Designing a minibinder against an HPt domain protein

The target is an HPt domain-containing protein from a BD1-7 clade bacterium. Its site is mostly helical, with nonpolar side chains flanked by acidic and polar ones.

Target sequence: MTQPTVDDLALKELRAIMGEDFQLLVDTFVQDSQVRIESIKQAIEGLDAEALRVAAHSFKGSALNLSAGKLTELCRQLEQKGRDGTLEGAAQILMDIRTEYDAVRAHLRAE

Starting binder, 81 residues: MKELLRKIAKYALQQLIPEGSDEEIEKILDAVENVPSEEDAMAYIERVLDKVPPPPEPPIPREEMLELLRIIVRKYKKLKQ

The two are predicted to dock like this:
Amino acid sequence: MTQPTVDDLALKELRAIMGEDFQLLVDTFVQDSQVRIESIKQAIEGLDAEALRVAAHSFKGSALNLSAGKLTELCRQLEQKGRDGTLEGAAQILMDIRTEYDAVRAHLRAE
Amino acid sequence: MKELLRKIAKYALQQLIPEGSDEEIEKILDAVENVPSEEDAMAYIERVLDKVPPPPEPPIPREEMLELLRIIVRKYKKLKQ
Repeated sequence: MTQPTVDDLALKELRAIMGEDFQLLVDTFVQDSQVRIESIKQAIEGLDAEALRVAAHSFKGSALNLSAGKLTELCRQLEQKGRDGTLEGAAQILMDIRTEYDAVRAHLRAE
Repeated sequence: MKELLRKIAKYALQQLIPEGSDEEIEKILDAVENVPSEEDAMAYIERVLDKVPPPPEPPIPREEMLELLRIIVRKYKKLKQ
């Protein structure tokens, strides 16, 4: 299934609902996401699968609540690795997350 | 529209109560949804938060998350008209 970075319709609806407050939501998400990405990195470097699961679950929730579908799916994959007790492949998925997050951020700020 | 606002409210509450389970957050949102005014809803939320120690170094300042949540609650109550 193909997942866009951010659905243009979802983004349009979000802008409509938030109006002048949309910038606050974007700034909040950006700041939160940077902390979450660092937590995931720390979990991988510390070889801590449970910390990975927790951090990935949290970021998945944030991405889902902001309708960032592809980012949500990548976070789900890391969460599953944490559930399985493995770090195998986690560093590559984190790299994919950084790329996707940059794309999400650019879409949110371009509006 | 109500579903999207609820999702953003959940986002804000999860930041304010990082140790809160998904079930606990949903119960708070249900309670907020049933209160008729923004002022009463925010008073309820603040009473809940008084029972939960804030994390020492949150990624987002508490007052910023409360402001976002108040904005969302206001928009939600307007839709009930």

The binder meets the site mainly through helix 1, helix 4 and the loop around its Ile60. All structures, and all verdicts on whether a change helps or hurts binding, are computed rather than measured. Each variant changes the running best, initially the starting binder.

1. In helix 1, Leu5 rests on target Ile17, and Ile8 on target Leu14, Met18 and Leu25. Would Leu5Met/Ile8Tyr outcompete the running best? Prediction: no, plausibly it would lose heavily. No reliable placement emerges. Tyrosine may be too bulky for this nonpolar patch, though methionine could share the blame.

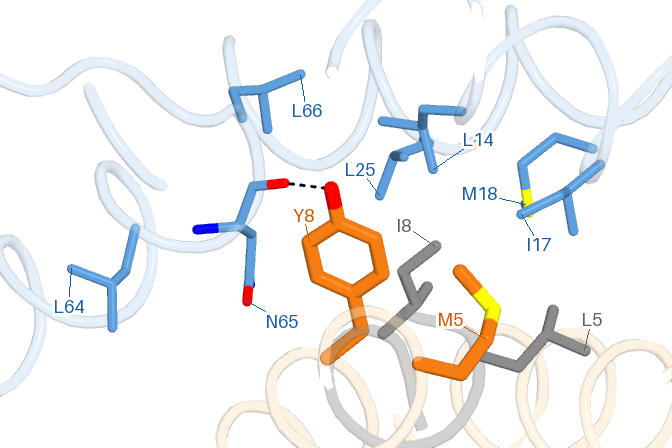
Ile8Tyr/Leu5Met near target Leu14, Ile17, Met18 and Leu25, with old side chains gray, new ones orange and target residues blue. These views use one predicted model apiece and draw its polar contacts as dashes; some don't hold up in repeat predictions, and the text doesn't count them.

2. In helix 4, Ile71 touches target Asp21, while Lys75 forms a salt bridge to it and hydrogen-bonds to the backbone of target Ile17 and Met18. What does Ile71Val/Lys75Arg do to the interaction? Prediction: it loosens it greatly. The complex cannot be modelled with confidence. Arginine keeps the charge, so shape may matter at either position.

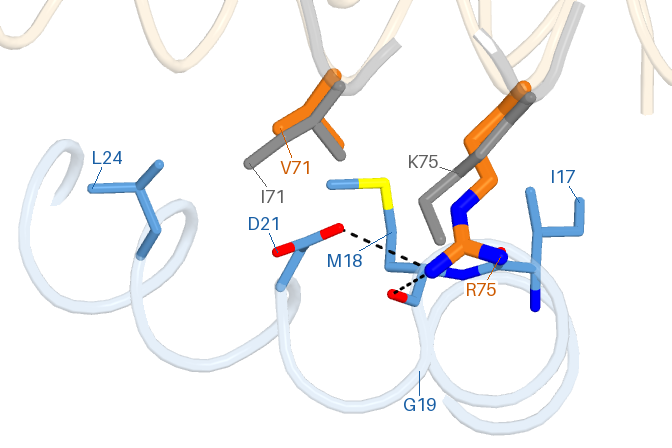
Lys75Arg/Ile71Val near target Ile17, Met18 and Asp21.

3. Ile8 lies against target Leu14, Met18 and Leu25; Glu64, in helix 4, has no lasting contact. Does Ile8Ala/Glu64Gln improve binding? Prediction: yes, binding improves, and this becomes the running best. Ala8 only grazes target Leu25, while Gln64 meets target Leu24 and hydrogen-bonds to Thr28 and Gln31. Binder Tyr11 also gains target Phe29. Less bulk may ease seating, and a neutral amide may suit this acidic neighbourhood; their shares are unknown.

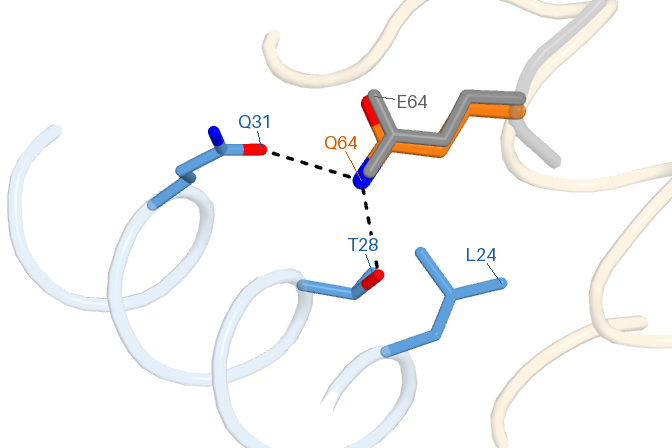
Glu64Gln beside target Leu24, Thr28 and Gln31.

4. Lys10, in helix 1, touches target Asn65, and Ile72, in helix 4, brushes target Met18. Would Lys10Met/Ile72Trp mature affinity? Prediction: no, it erodes affinity sharply. Neither new residue holds a contact, and binder Tyr11 loses target Leu25. Tryptophan may disturb the binder's own packing.

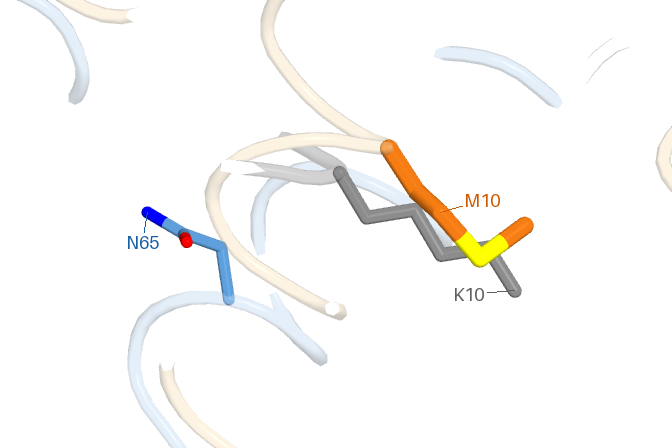
Lys10Met beside target Asn65.

5. Leu68, in helix 4, sits against target Leu24, Leu25 and Thr28, while Ile72 skims target Met18. Is Leu68Lys/Ile72Thr better, worse or the same? Prediction: much worse. No dependable binding arrangement appears, perhaps because a charge among leucines is costly to strip of water.

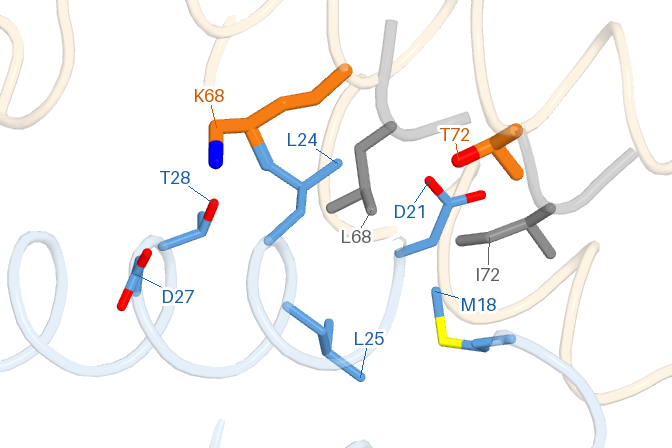
Leu68Lys/Ile72Thr near target Met18, Leu24, Leu25 and Thr28.

6. Lys10 touches target Asn65. Tyr11 spans target Leu25, Thr28, Phe29, Ser62, Asn65 and Leu66, and hydrogen-bonds to Asp32. Would Lys10Tyr/Tyr11His outcompete the running best? Prediction: no, it would plausibly fall far behind. Tyr10 finds no stable partner, and His11 reaches only target Gly61, Ser62 and Asn65. The smaller, more polar ring seems to abandon the hydrophobic pocket.

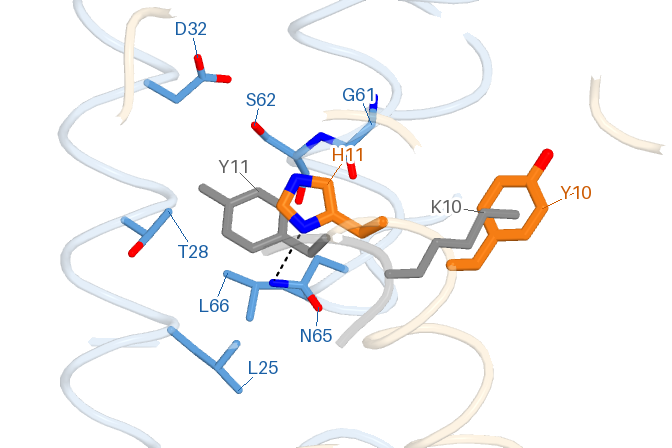
Tyr11His/Lys10Tyr near target Leu25, Asp32, Ser62 and Asn65.

7. Leu4, in helix 1, contacts target Ala10 and Glu13, and Ile71 contacts target Asp21. What does Leu4Glu/Ile71Phe do to the interaction? Prediction: it loosens it severely. The binder has no convincing position. Glutamate may repel target Glu13, and phenylalanine may crowd helix 4.

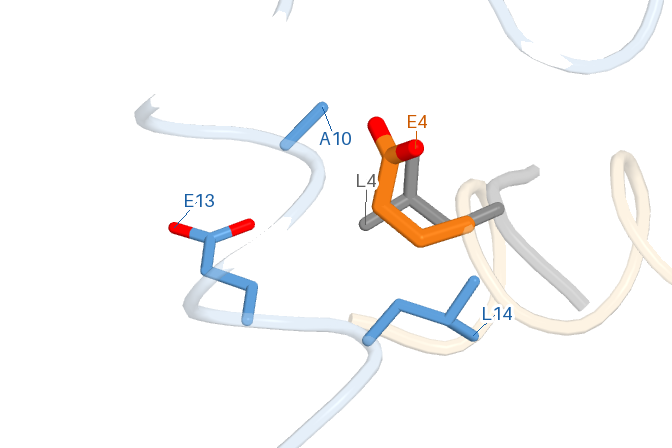
Leu4Glu beside target Ala10, Glu13 and Leu14.

8. Met1, at the binder's tip, touches target Ile17; Ile60 covers target Thr28, Gln31 and Asp32. Does Met1Phe/Ile60Thr improve binding? Prediction: no, binding declines. Phe1 keeps target Ile17, but Thr60 offers only a hydrogen bond to target Asp32, which may not repay the lost packing.

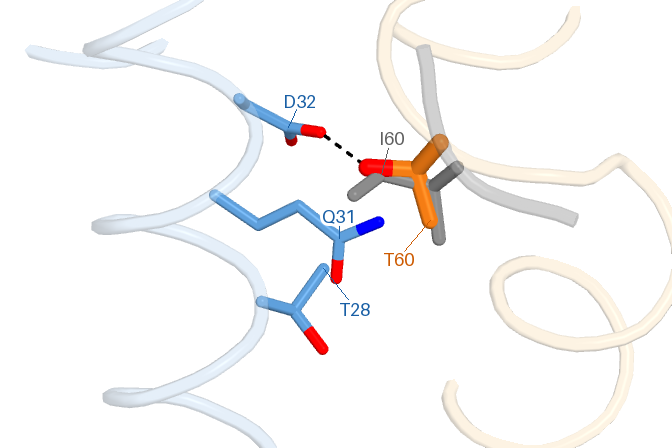
Ile60Thr beside target Thr28, Gln31 and Asp32.

9. Lys7, in helix 1, hydrogen-bonds to target Ser67, and Lys75 engages target Met18 and Asp21. Would Lys7Phe/Lys75Arg mature affinity? Prediction: no, affinity drops steeply. Again no trustworthy complex forms. Phenylalanine cannot supply the hydrogen bond, and arginine now appears in two heavy losses, though never alone.

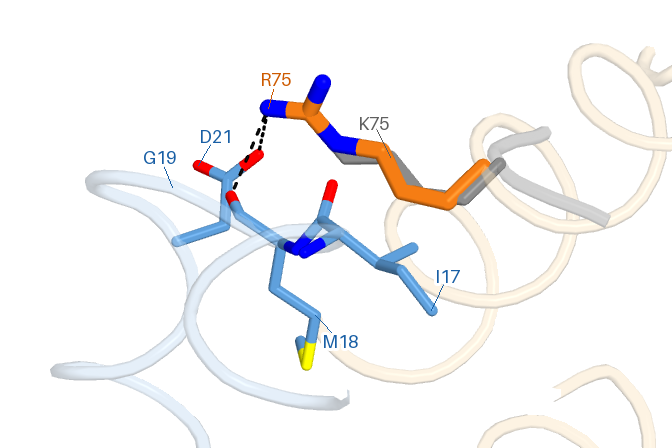
Lys75Arg beside target Ile17, Met18 and Asp21.

10. Tyr11 fills its pocket and hydrogen-bonds to target Asp32; Lys75 pairs with target Asp21. Is Tyr11Phe/Lys75Trp better, worse or the same? Prediction: about the same, so the running best stays. Phe11 keeps most pocket contacts, and Trp75 lies against target Ile17 and Met18 while hydrogen-bonding to Asp21. Both hydroxyl and salt bridge seem dispensable, unless opposing effects cancel.

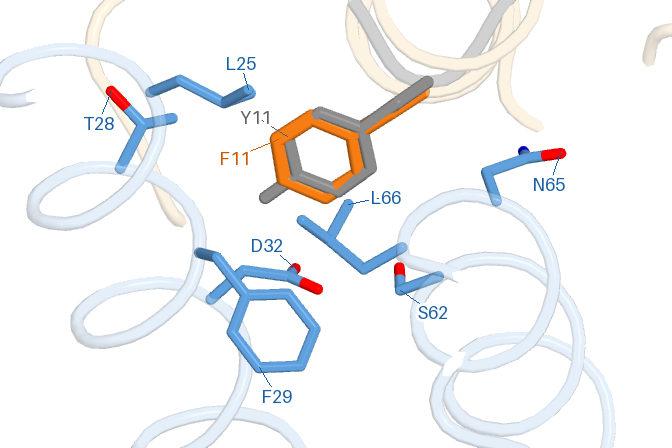
Tyr11Phe among target Leu25, Phe29, Asp32 and Leu66.

11. Met1 rests on target Ile17, and Tyr11 reaches from the pocket to target Asp32. Would Met1Ser/Tyr11Phe outcompete the running best? Prediction: yes, plausibly it would, and it is carried forward. The backbone of Ser1 hydrogen-bonds to target Glu13, and Phe11 nestles among target Leu25, Thr28, Phe29, Asp32, Ser62 and Leu66. The new bond may secure the tip, but neither change is isolated.

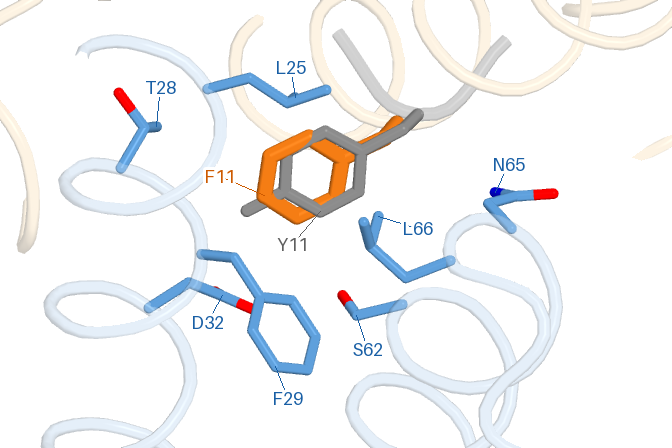
Tyr11Phe among target Thr28, Phe29, Ser62 and Leu66.

12. Gln15, in helix 1, hydrogen-bonds to target Asp32; Lys75 contacts target Ile17 and Met18 and forms its salt bridge with Asp21. What does Gln15Leu/Lys75His do to the interaction? Prediction: it tightens it, giving a new running best. Leu15 leans on target Asp32. His75 hydrogen-bonds to target Asp21 and the Ile17 backbone, and binder Leu5 gains target Leu14 and Met18. Closer nonpolar packing may explain the gain.

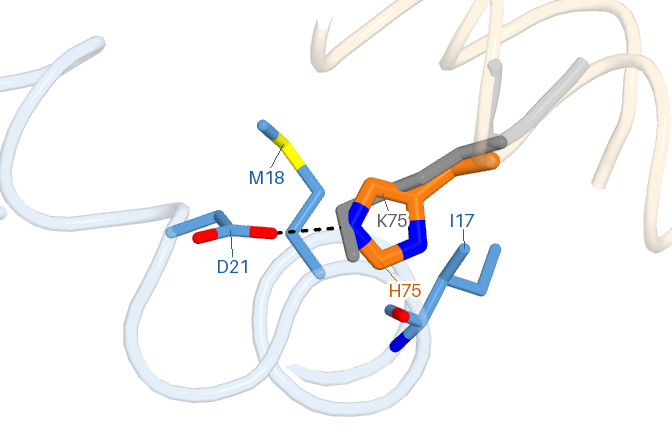
Lys75His beside target Ile17, Met18 and Asp21.

13. Leu4 touches target Ala10 and Glu13; His75 links target Ile17, Met18 and Asp21. Does Leu4Tyr/His75Lys improve binding? Prediction: no, binding is on a par, and neither change is kept. Tyr4 retains both partners. Lys75 restores the salt bridge, while binder Leu5 loses target Leu14 and Met18, possibly an even trade.

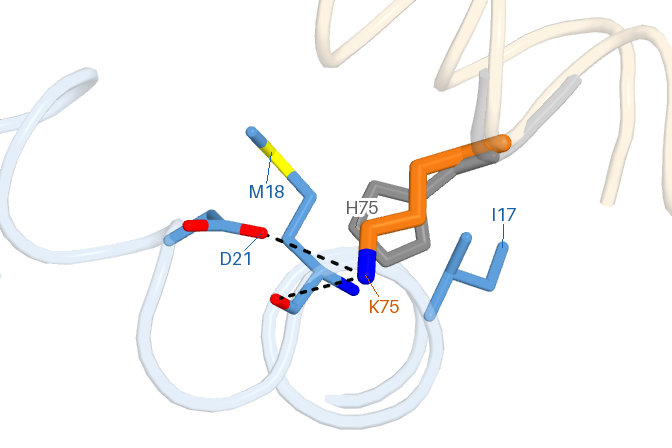
His75Lys beside target Ile17, Met18 and Asp21.

14. Lys10 meets target Asn65, and Phe11 occupies the pocket by target Leu25, Phe29 and Leu66. Would Lys10Leu/Phe11Lys mature affinity? Prediction: no, it erodes affinity badly. Leu10 makes no persistent contact, and Lys11 touches only target Gly61 and Asn65. As with histidine, a vacated pocket is the likely cost, although Lys10 is replaced both times.

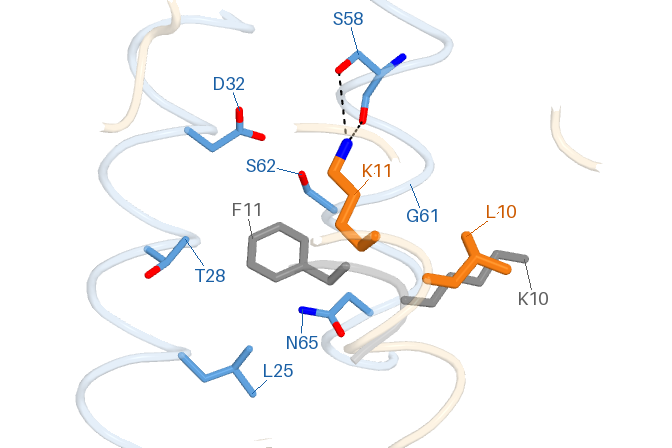
Phe11Lys/Lys10Leu near target Leu25, Gly61 and Asn65.

15. Ile60 lies against target Gln31 and Asp32, and Ile71 against target Asp21. Is Ile60Tyr/Ile71His better, worse or the same? Prediction: far worse. Both keep their partners, and His71 adds a hydrogen bond to target Asp21. However, binder Pro59 loses target Val35 and binder Gln64 loses target Leu24, suggesting that tyrosine displaces the loop.

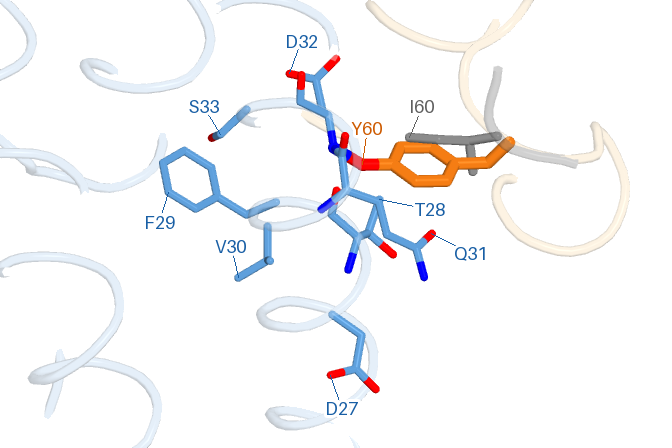
Ile60Tyr beside target Thr28, Gln31 and Asp32.

16. Ser1 bonds through its backbone to target Glu13, and Leu15 touches target Asp32. Would Ser1Met/Leu15Asn outcompete the running best? Prediction: no, plausibly it would lose. Met1 merely brushes target Ile17, and Asn15 hydrogen-bonds to target Asp32. That bond apparently cannot offset the lost tip bond and leucine packing.

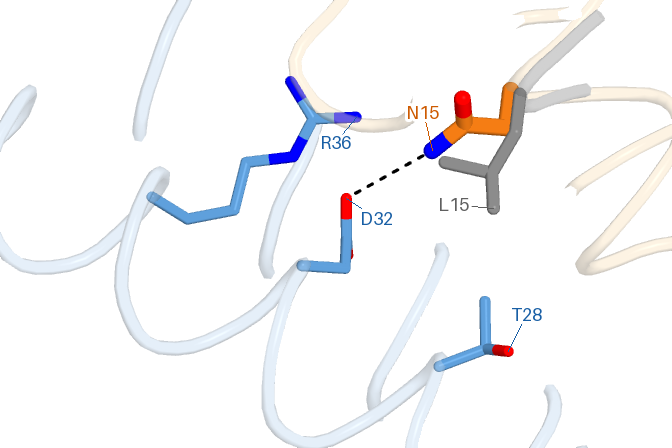
Leu15Asn beside target Thr28, Asp32 and Arg36.

17. Lys7 contacts target Asn65 and hydrogen-bonds to Ser67; Leu15 rests on target Asp32. What does Lys7Arg/Leu15Ser do to the interaction? Prediction: it loosens it. Arg7 keeps only the bond to target Ser67, and Ser15 seems too short to hold a contact. Binder Gln64 also loses target Leu24 and its bond to Thr28.

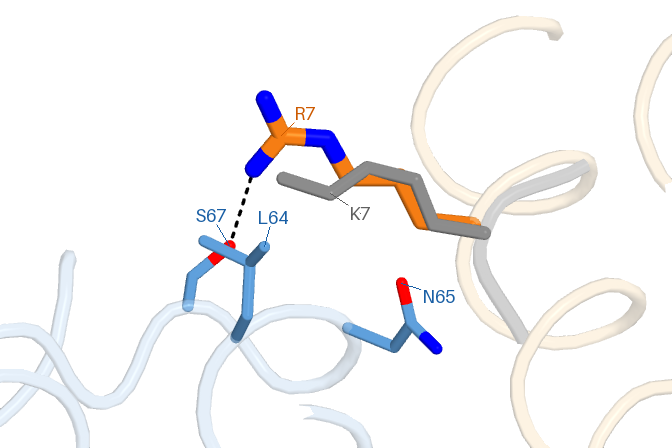
Lys7Arg beside target Leu64, Asn65 and Ser67.

18. Ile60 adjoins target Gln31 and Asp32, while His75 hydrogen-bonds to target Asp21 and the Ile17 backbone. Does Ile60Tyr/His75Asn improve binding? Prediction: no, binding declines sharply. Tyr60 scarcely reaches target Asp32, and Asn75 touches only target Ile17, without either hydrogen bond. Tyrosine may fit poorly, and asparagine may lack the reach.

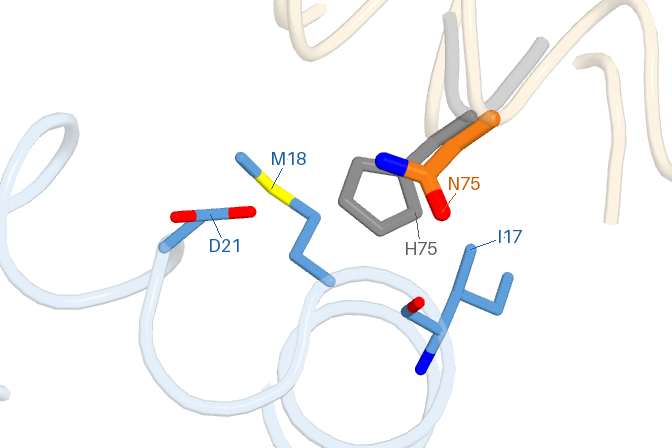
His75Asn beside target Ile17, Met18 and Asp21.

The overall best is variant 12, carrying Met1Ser/Ile8Ala/Tyr11Phe/Gln15Leu/Glu64Gln/Lys75His. It has a confidently modelled interface and is predicted to bind far better than the start.

Final binder: SKELLRKAAKFALQLLIPEGSDEEIEKILDAVENVPSEEDAMAYIERVLDKVPPPPEPPIPREQMLELLRIIVRHYKKLKQ

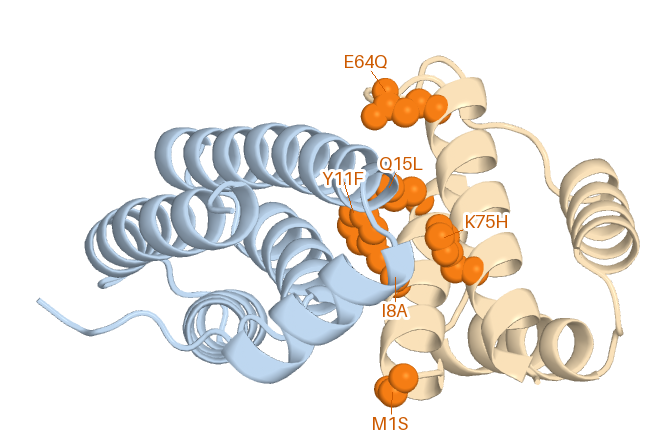
The whole final complex, target pale blue and binder pale orange, with side chains that differ from the start as orange spheres.

What does this target want? Because the changes come in pairs, single positions are judged by inference. The predictions favor a nonpolar core: phenylalanine or tyrosine at binder position 11 in the pocket of target Leu25, Phe29 and Leu66, a small residue at 8, leucines at 5, 15 and 68, and isoleucines at 60 and 71.

Around that core, they favor Ser1 near target Glu13, lysines at 7 and 10 by target Asn65, and Gln64 bonding to target Thr28 and Gln31. Position 75 appears to need a side chain that both covers target Met18 and bonds to Asp21, as histidine, lysine and tryptophan do. They argue against lysine at 11 or 68, histidine at 11, glutamate at 4, tyrosine at 8 or 60, short polar residues at 15, and arginine or asparagine at 75.